The target was the toxin FitB from Acidithiobacillus: MRYLLDTCVLSELVKKHPDPRVVTWVDERESVGFLSVLTLGDLQKGVAKLIDGDRRAMLQDWIDVDLRARFVGRILPVNEHIASAWGSIRCC

The starting design was a minibinder of 94 residues: PPPGDRRLQEEAKAILREEVRKAKELLEMVREAKERGASSEEVRRMFREFHIFSVMFFRIIAEIEREVGISEEIEELMREVRRLILEILRTILQ

Predicted complex (target, then binder):
Amino acid sequence: MRYLLDTCVLSELVKKHPDPRVVTWVDERESVGFLSVLTLGDLQKGVAKLIDGDRRAMLQDWIDVDLRARFVGRILPVNEHIASAWGSIRCC
Amino acid sequence: PPPGDRRLQEEAKAILREEVRKAKELLEMVREAKERGASSEEVRRMFREFHIFSVMFFRIIAEIEREVGISEEIEELMREVRRLILEILRTILQ
Repeated sequence: MRYLLDTCVLSELVKKHPDPRVVTWVDERESVGFLSVLTLGDLQKGVAKLIDGDRRAMLQDWIDVDLRARFVGRILPVNEHIASAWGSIRCC
Repeated sequence: PPPGDRRLQEEAKAILREEVRKAKELLEMVREAKERGASSEEVRRMFREFHIFSVMFFRIIAEIEREVGISEEIEELMREVRRLILEILRTILQ
């Protein structure tokens, strides 16, 4: 089964004290987890609102580089033909 | 696919065990730096090191998957490094 990871799940992973249930859920399923380009855009918009300049810059780089490397081959374009029949998870 | 050449499986495991060791060492360095109140410049330097490690790791496992395949032991090692990478990042961001 394949899972589409949303903004809430991904943002939880970088919190100081993430919900351990979310961390465990992702750990067990990351290899079959996918992102959409809309999810990446939502994360970027949230990061742009951060006041702390160092934290903002690091999280921006994390989204632009680390997440893309982590999910290489598993980032879905905005195309409904590709997104059909995918499982989803609830935002925490 | 079935396990590949036994030699290739053992080489892949050795590479991944070294990645685990490197990740644990980096996590320890970051924790110690944060405990002593690392400066913004030091935190940014640690993030760049994390960045390089993370990108290189995901390239390494893509190559292992392509050339060797993923056995249960290889998958467990990969999962361990993925967990460590997130912990390093969370620690830097604290």

The site on FitB was mostly helical. It combined nonpolar residues (L13, V14, M58, L59, W62, V65 and A69) with acidic ones (D27, D54, D61 and D66), the basic R55 and R70, and a loop carrying K15, K16 and P18. The binder's helix 2 ran along the target from D54 to R70, while its helix 3 reached D27, the loop and the patch around L13 and W62. All structures and shifts in binding described here came from computation, not experiment.

## Design 1: R83H and L93W

Both changes fell in helix 3. Binder R83 had formed a salt bridge with target D27, while L93 had rested against target R55, M58 and L59, with a backbone hydrogen bond to R55. The pair was expected to reduce affinity sharply, and the binder could not be placed reliably. Histidine was probably too short and too weakly charged to keep the salt bridge, and tryptophan may have crowded its neighbors.

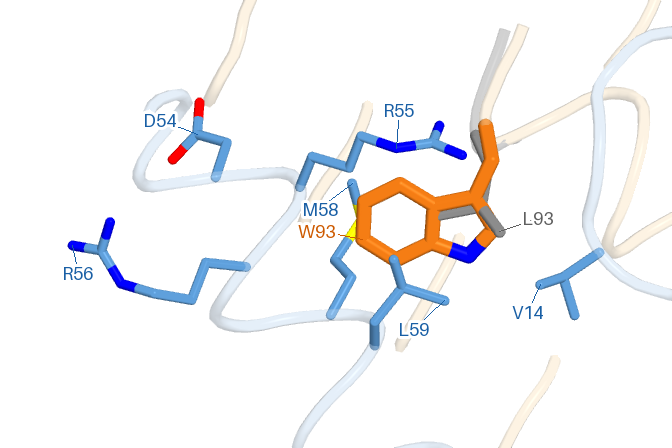
L93W, overlaid on the earlier pose, with the old side chain in gray, the new one in orange and target residues including R55, M58 and L59 in blue. Only one of the repeated predictions is pictured each time, with dashes for its possible hydrogen bonds; only those that persist from model to model count as bonds in the text.

## Design 2: H51W and R90W

Tryptophan replaced binder H51, which had touched target D61 and V65 and hydrogen-bonded to D66. It also replaced R90, which had hydrogen-bonded to the backbone of target L13 and lain against V14, K15 and P18. Affinity was expected to fall far below that of the start. No dependable binding mode emerged, perhaps because the bulky rings could not reproduce the old hydrogen bonds.

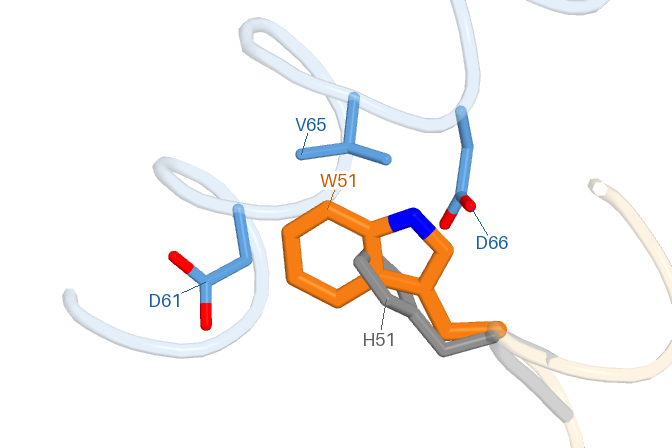
H51W, overlaid on the earlier pose, beside target D61, V65 and D66.

## Design 3: R83E and L89Q

This design reversed the charge of binder R83, the partner of target D27, and put glutamine in place of L89, which had contacted target V14 and W62. A large reduction in affinity was expected, and the complex was left uncertain. Glutamate may have repelled D27, and a polar amide may have suited the nonpolar patch poorly.

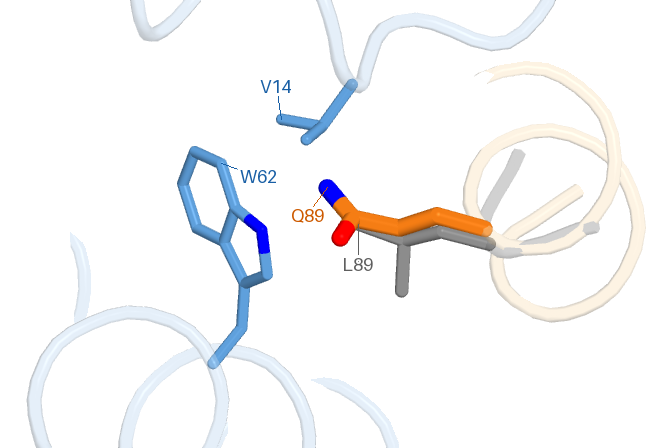
L89Q, overlaid on the earlier pose, near target V14 and W62.

## Design 4: R83Y and L93F

Aromatic rings replaced binder R83, opposite target D27, and L93, beside target R55, M58 and L59. Together they were expected to reduce affinity greatly, so the start remained the best design so far. Without a trustworthy pose, the lost charge and the extra bulk at position 93 were both plausible causes.

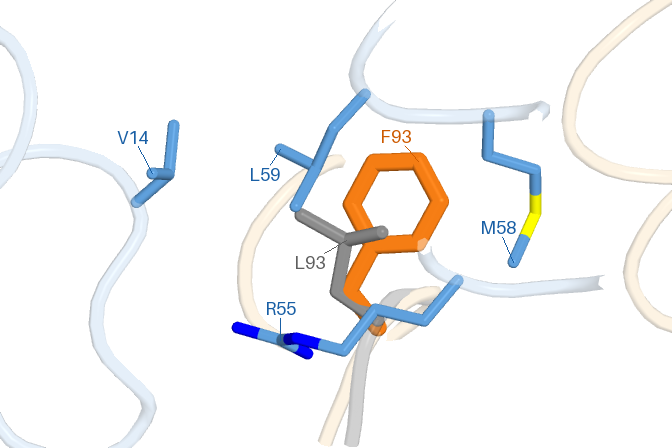
L93F, overlaid on the earlier pose, among target V14, R55, M58 and L59.

## Design 5: S54K

Binder S54, in helix 2, had only grazed target D66. Changing it to lysine was expected to enhance affinity. K54 formed salt bridges with target D61 and D66, suggesting that a long, positive side chain could reach acids that serine could not.

Elsewhere, binder H51 gained a hydrogen bond to target D61 and lost contact with V65, which binder F58 now touched. Binder R44 settled against target D54, while S40 lost its hydrogen bond there and V43 left target M58. S54K was carried forward.

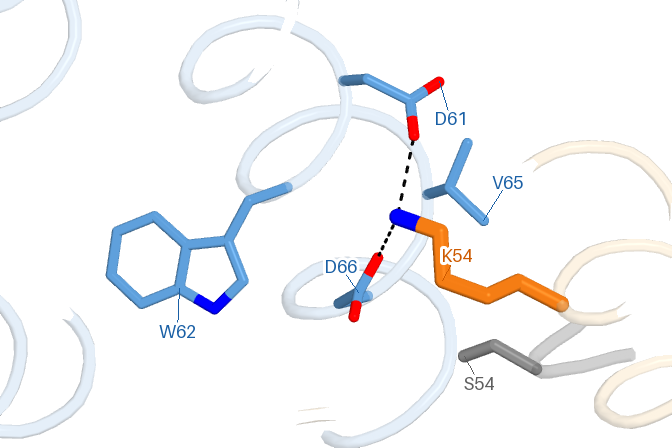
S54K with target D61, W62, V65 and D66.

## Design 6: K54G

Binder K54, which had bridged target D61 and D66, became glycine. This was expected to reduce affinity steeply relative to the best design so far, and no reliable placement was found. Since serine had supported a pose without those salt bridges, glycine's tendency to loosen helices may have added to the cost.

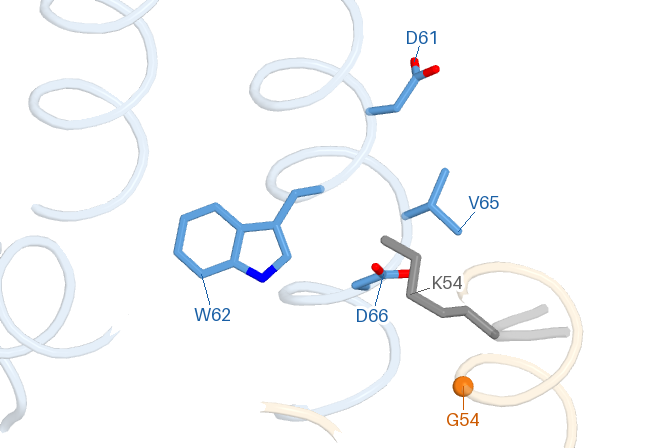
K54G with target D61, W62, V65 and D66.

## Design 7: L86M

In the best design so far, binder L86 of helix 3 only brushed target L13, V14, W62 and R70. Methionine there was expected to leave affinity about unchanged and was not kept. It sat more closely against L13 and W62, but its greater flexibility may have offset that benefit.

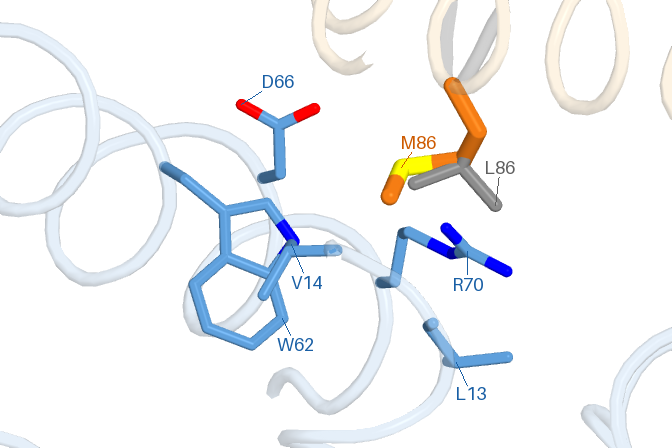
L86M among target L13, V14, W62, D66 and R70.

## Design 8: R79F

Phenylalanine replaced binder R79, a helix 3 residue in marginal contact with target D27 and E28. The change was expected to reduce affinity severely, and it left the binder's position in doubt. The old contacts were too faint to explain this, although arginine may have attracted the acidic pair from a distance.

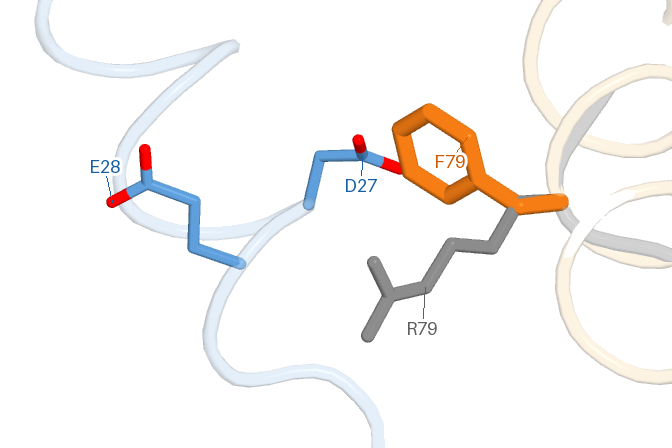
R79F, overlaid on the earlier pose, near target D27 and E28.

## Design 9: F58H and R83A

Binder F58, in helix 2, had lain against target V65, D66 and A69, and R83 had paired with target D27. With histidine and alanine in their places, much lower affinity was expected, and no convincing complex formed in the model. Alanine could not keep the salt bridge, and the smaller, more polar histidine may have covered V65 and A69 less well.

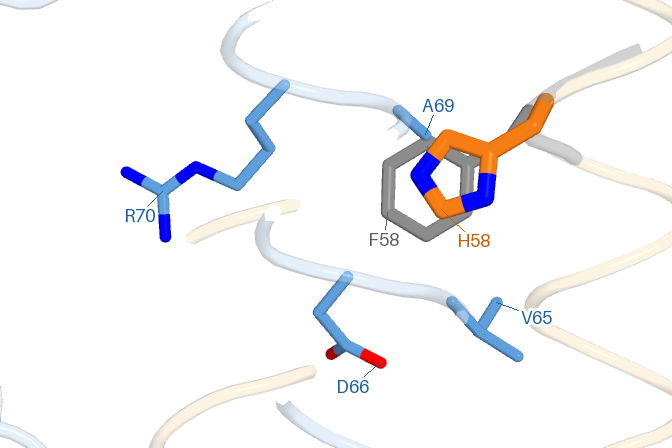
F58H, overlaid on the earlier pose, beside target V65, D66, A69 and R70.

## Design 10: K54Y and L89M

Tyrosine replaced binder K54, the partner of target D61 and D66, and methionine replaced L89, next to target W62. The combination was expected to reduce affinity heavily and gave no credible pose. Removing the charge between the aspartates was a likely cause, though methionine's share could not be separated.

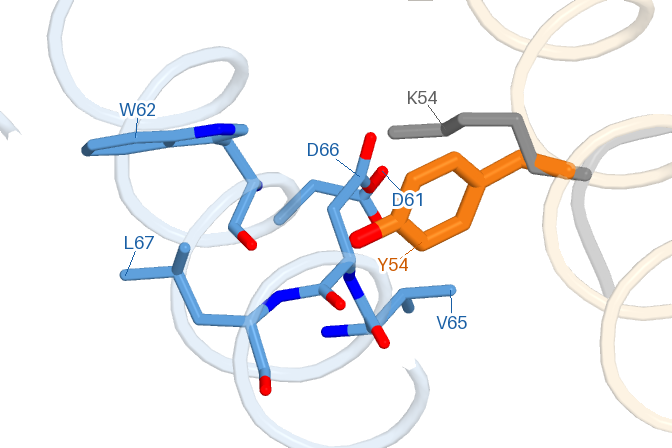
K54Y, overlaid on the earlier pose, with target D61, W62, V65 and D66.

## Design 11: F58L and R90M

This design altered binder F58, which had covered target V65, D66 and A69, and R90, which had bonded to the target's L13 backbone beside V14, K15 and P18. Expected affinity dropped a long way, and the binding arrangement was unresolved. Methionine could not donate arginine's hydrogen bond, and leucine offered less surface than a ring, so either may have contributed.

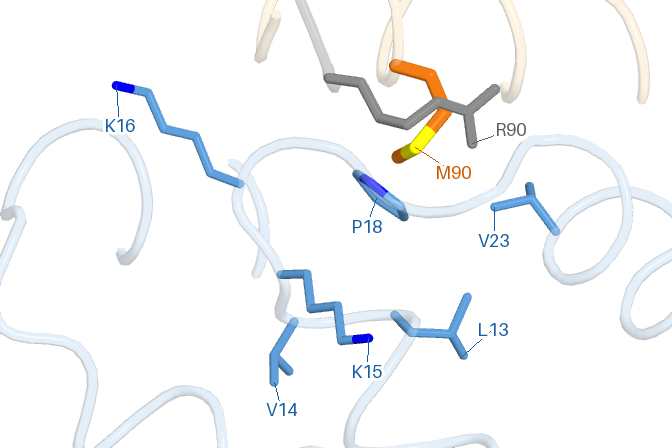
R90M with target L13, V14, K15, K16 and P18.

## Design 12: F58Y and I92L

Binder F58, against target V65, D66 and A69, gained a hydroxyl group, while I92, which had scarcely reached target M58 from helix 3, became leucine. The pair was expected to enhance affinity.

Y58 kept the ring's contacts, extended them to target R70 and hydrogen-bonded to D66. L92 made closer contact with target M58, perhaps because leucine branches farther from the backbone. Either change could have supplied the gain, and both joined S54K in the best design so far.

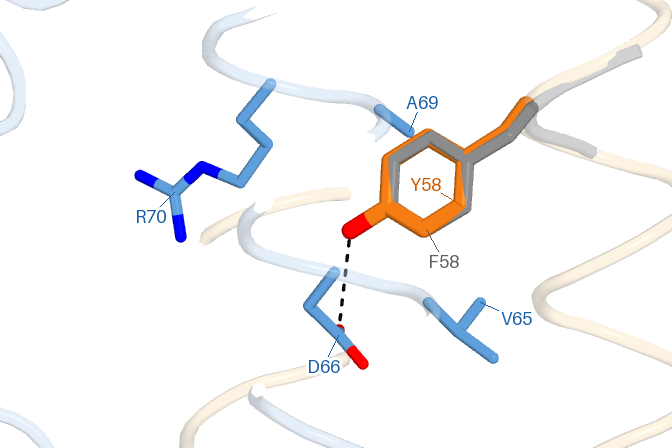
F58Y with target V65, D66, A69 and R70.

## Design 13: S40R

Binder S40, in helix 2, was by now only skimming target D54. Arginine there was expected to make little difference to affinity and was not retained. It did form salt bridges with target D52 and D54, but at the rim of the interface, competition from water may have cancelled their value.

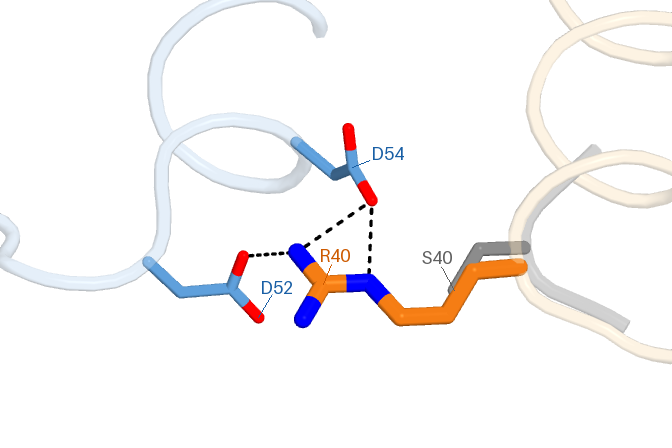
S40R beside target D52 and D54.

## Design 14: I52A

Binder I52, in helix 2, had made no lasting contact with the target. Trimming it to alanine left expected affinity essentially the same, and I52 stayed. Alanine made no steady contact either, suggesting that the position lay outside the binding face.

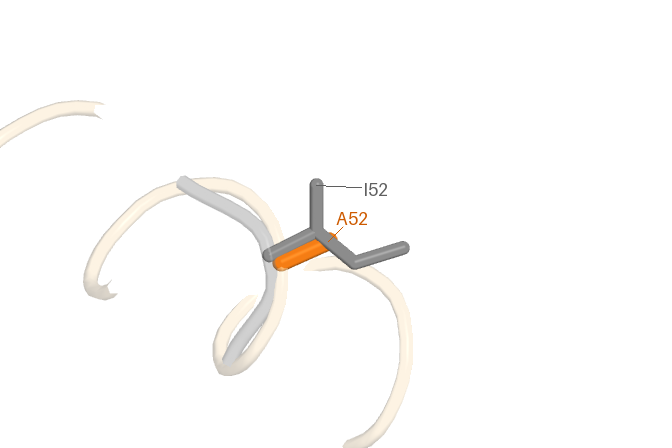
I52A, with no target residue near enough to be drawn.

## Design 15: L89D and R90K

Aspartate replaced binder L89, against target W62, and lysine replaced R90, which had held the target's L13 backbone and touched V14, K15 and P18. These changes were expected to reduce affinity drastically.

D89 lost the W62 contact and sat near the like-charged target D66, while K90 lay against target K16 without the backbone bond. Helix 2 gained contacts with target D54, M58 and W62, but binder F47, H51 and K54 all lost interactions with target D61. Charge repulsion and the missing anchor may together have shifted the binder.

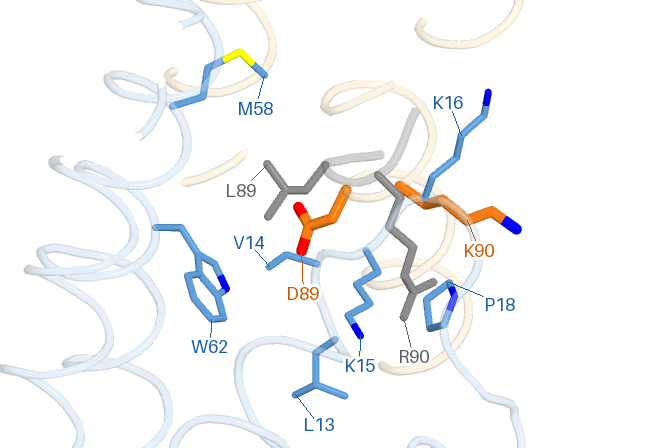
R90K and L89D with target residues including L13, V14, K16 and W62.

## Design 16: S40E and L93Y

Binder S40, just within reach of target D54, became glutamate, and L93, against target R55, M58 and L59, became tyrosine. Reduced affinity was expected, and neither change was kept.

E40 put a negative charge near D54. Y93 kept the R55 and L59 contacts but lost M58. Binder L89 gained contact with target V14 and M58, and Q94 gained a backbone hydrogen bond to target R55, but these apparently did not make up for the repulsion, the altered fit or both.

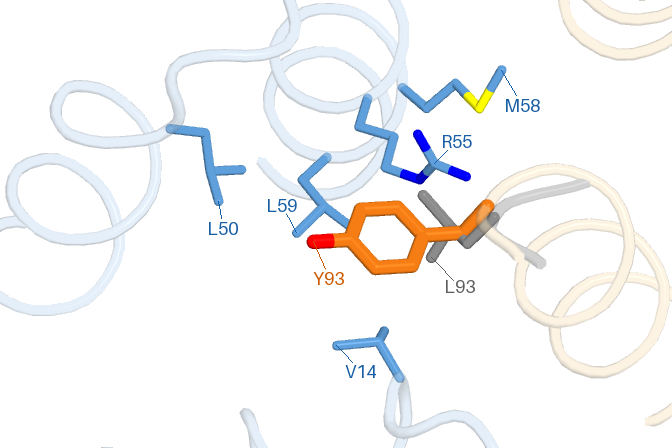
L93Y among target V14, L50, R55, M58 and L59.

## Design 17: F47L

Binder F47, in helix 2, had spanned target M58 and D61. Leucine in its place was expected to reduce affinity and was not adopted. L47 reached only M58, and binder R83 sat less closely against target D27. The broader ring probably filled this part of the interface better.

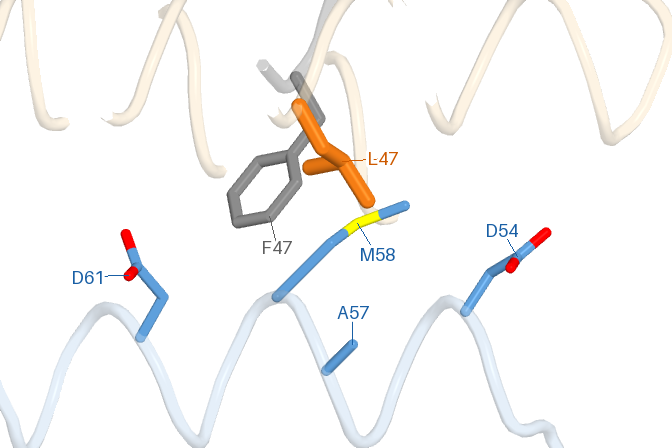
F47L with target D54, A57, M58 and D61.

## The resulting binder

The best design overall was design 12, carrying S54K, F58Y and I92L: PPPGDRRLQEEAKAILREEVRKAKELLEMVREAKERGASSEEVRRMFREFHIFKVMFYRIIAEIEREVGISEEIEELMREVRRLILEILRTLLQ

It was expected to have far higher affinity than the start, and its interface was modelled with confidence.

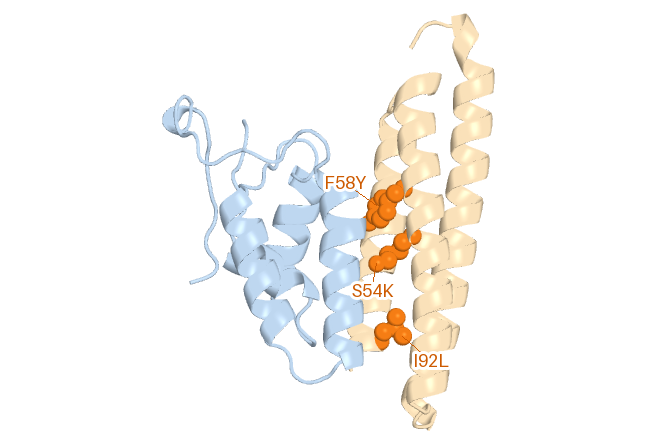
The whole final complex, with the target in pale blue, the binder in pale orange and the side chains that differ from the start as orange spheres.

Along the binder's helix 2, the predictions favored lysine at position 54, between target D61 and D66, the only change to raise expected affinity on its own. They also favored phenylalanine at 47, over target M58 and D61, and a large aromatic ring at 58, where tyrosine could cover target V65 and A69 while bonding to D66. Binder R44 and H51 added polar links to target D54 and D61, respectively.

Along helix 3, they favored arginines at 79 and 83, near target D27, and at 90, against the target's L13 backbone. Leucines at 86, 89, 92 and 93 covered the nonpolar patch of target L13, M58, L59 and W62, with methionine tolerated at 86. The evidence for binder positions 51, 58, 83, 89, 90, 92 and 93 came only from paired changes and was therefore less certain.

The predictions went against designs that removed positive charge facing target D27, D61 or D66, placed acids beside the target's aspartates, made position 89 polar or put an aromatic ring at 93. Extra salt bridges at the rim brought no clear gain. The favored binder kept a snug nonpolar center and flanked it with long, basic side chains that reached the target's acids.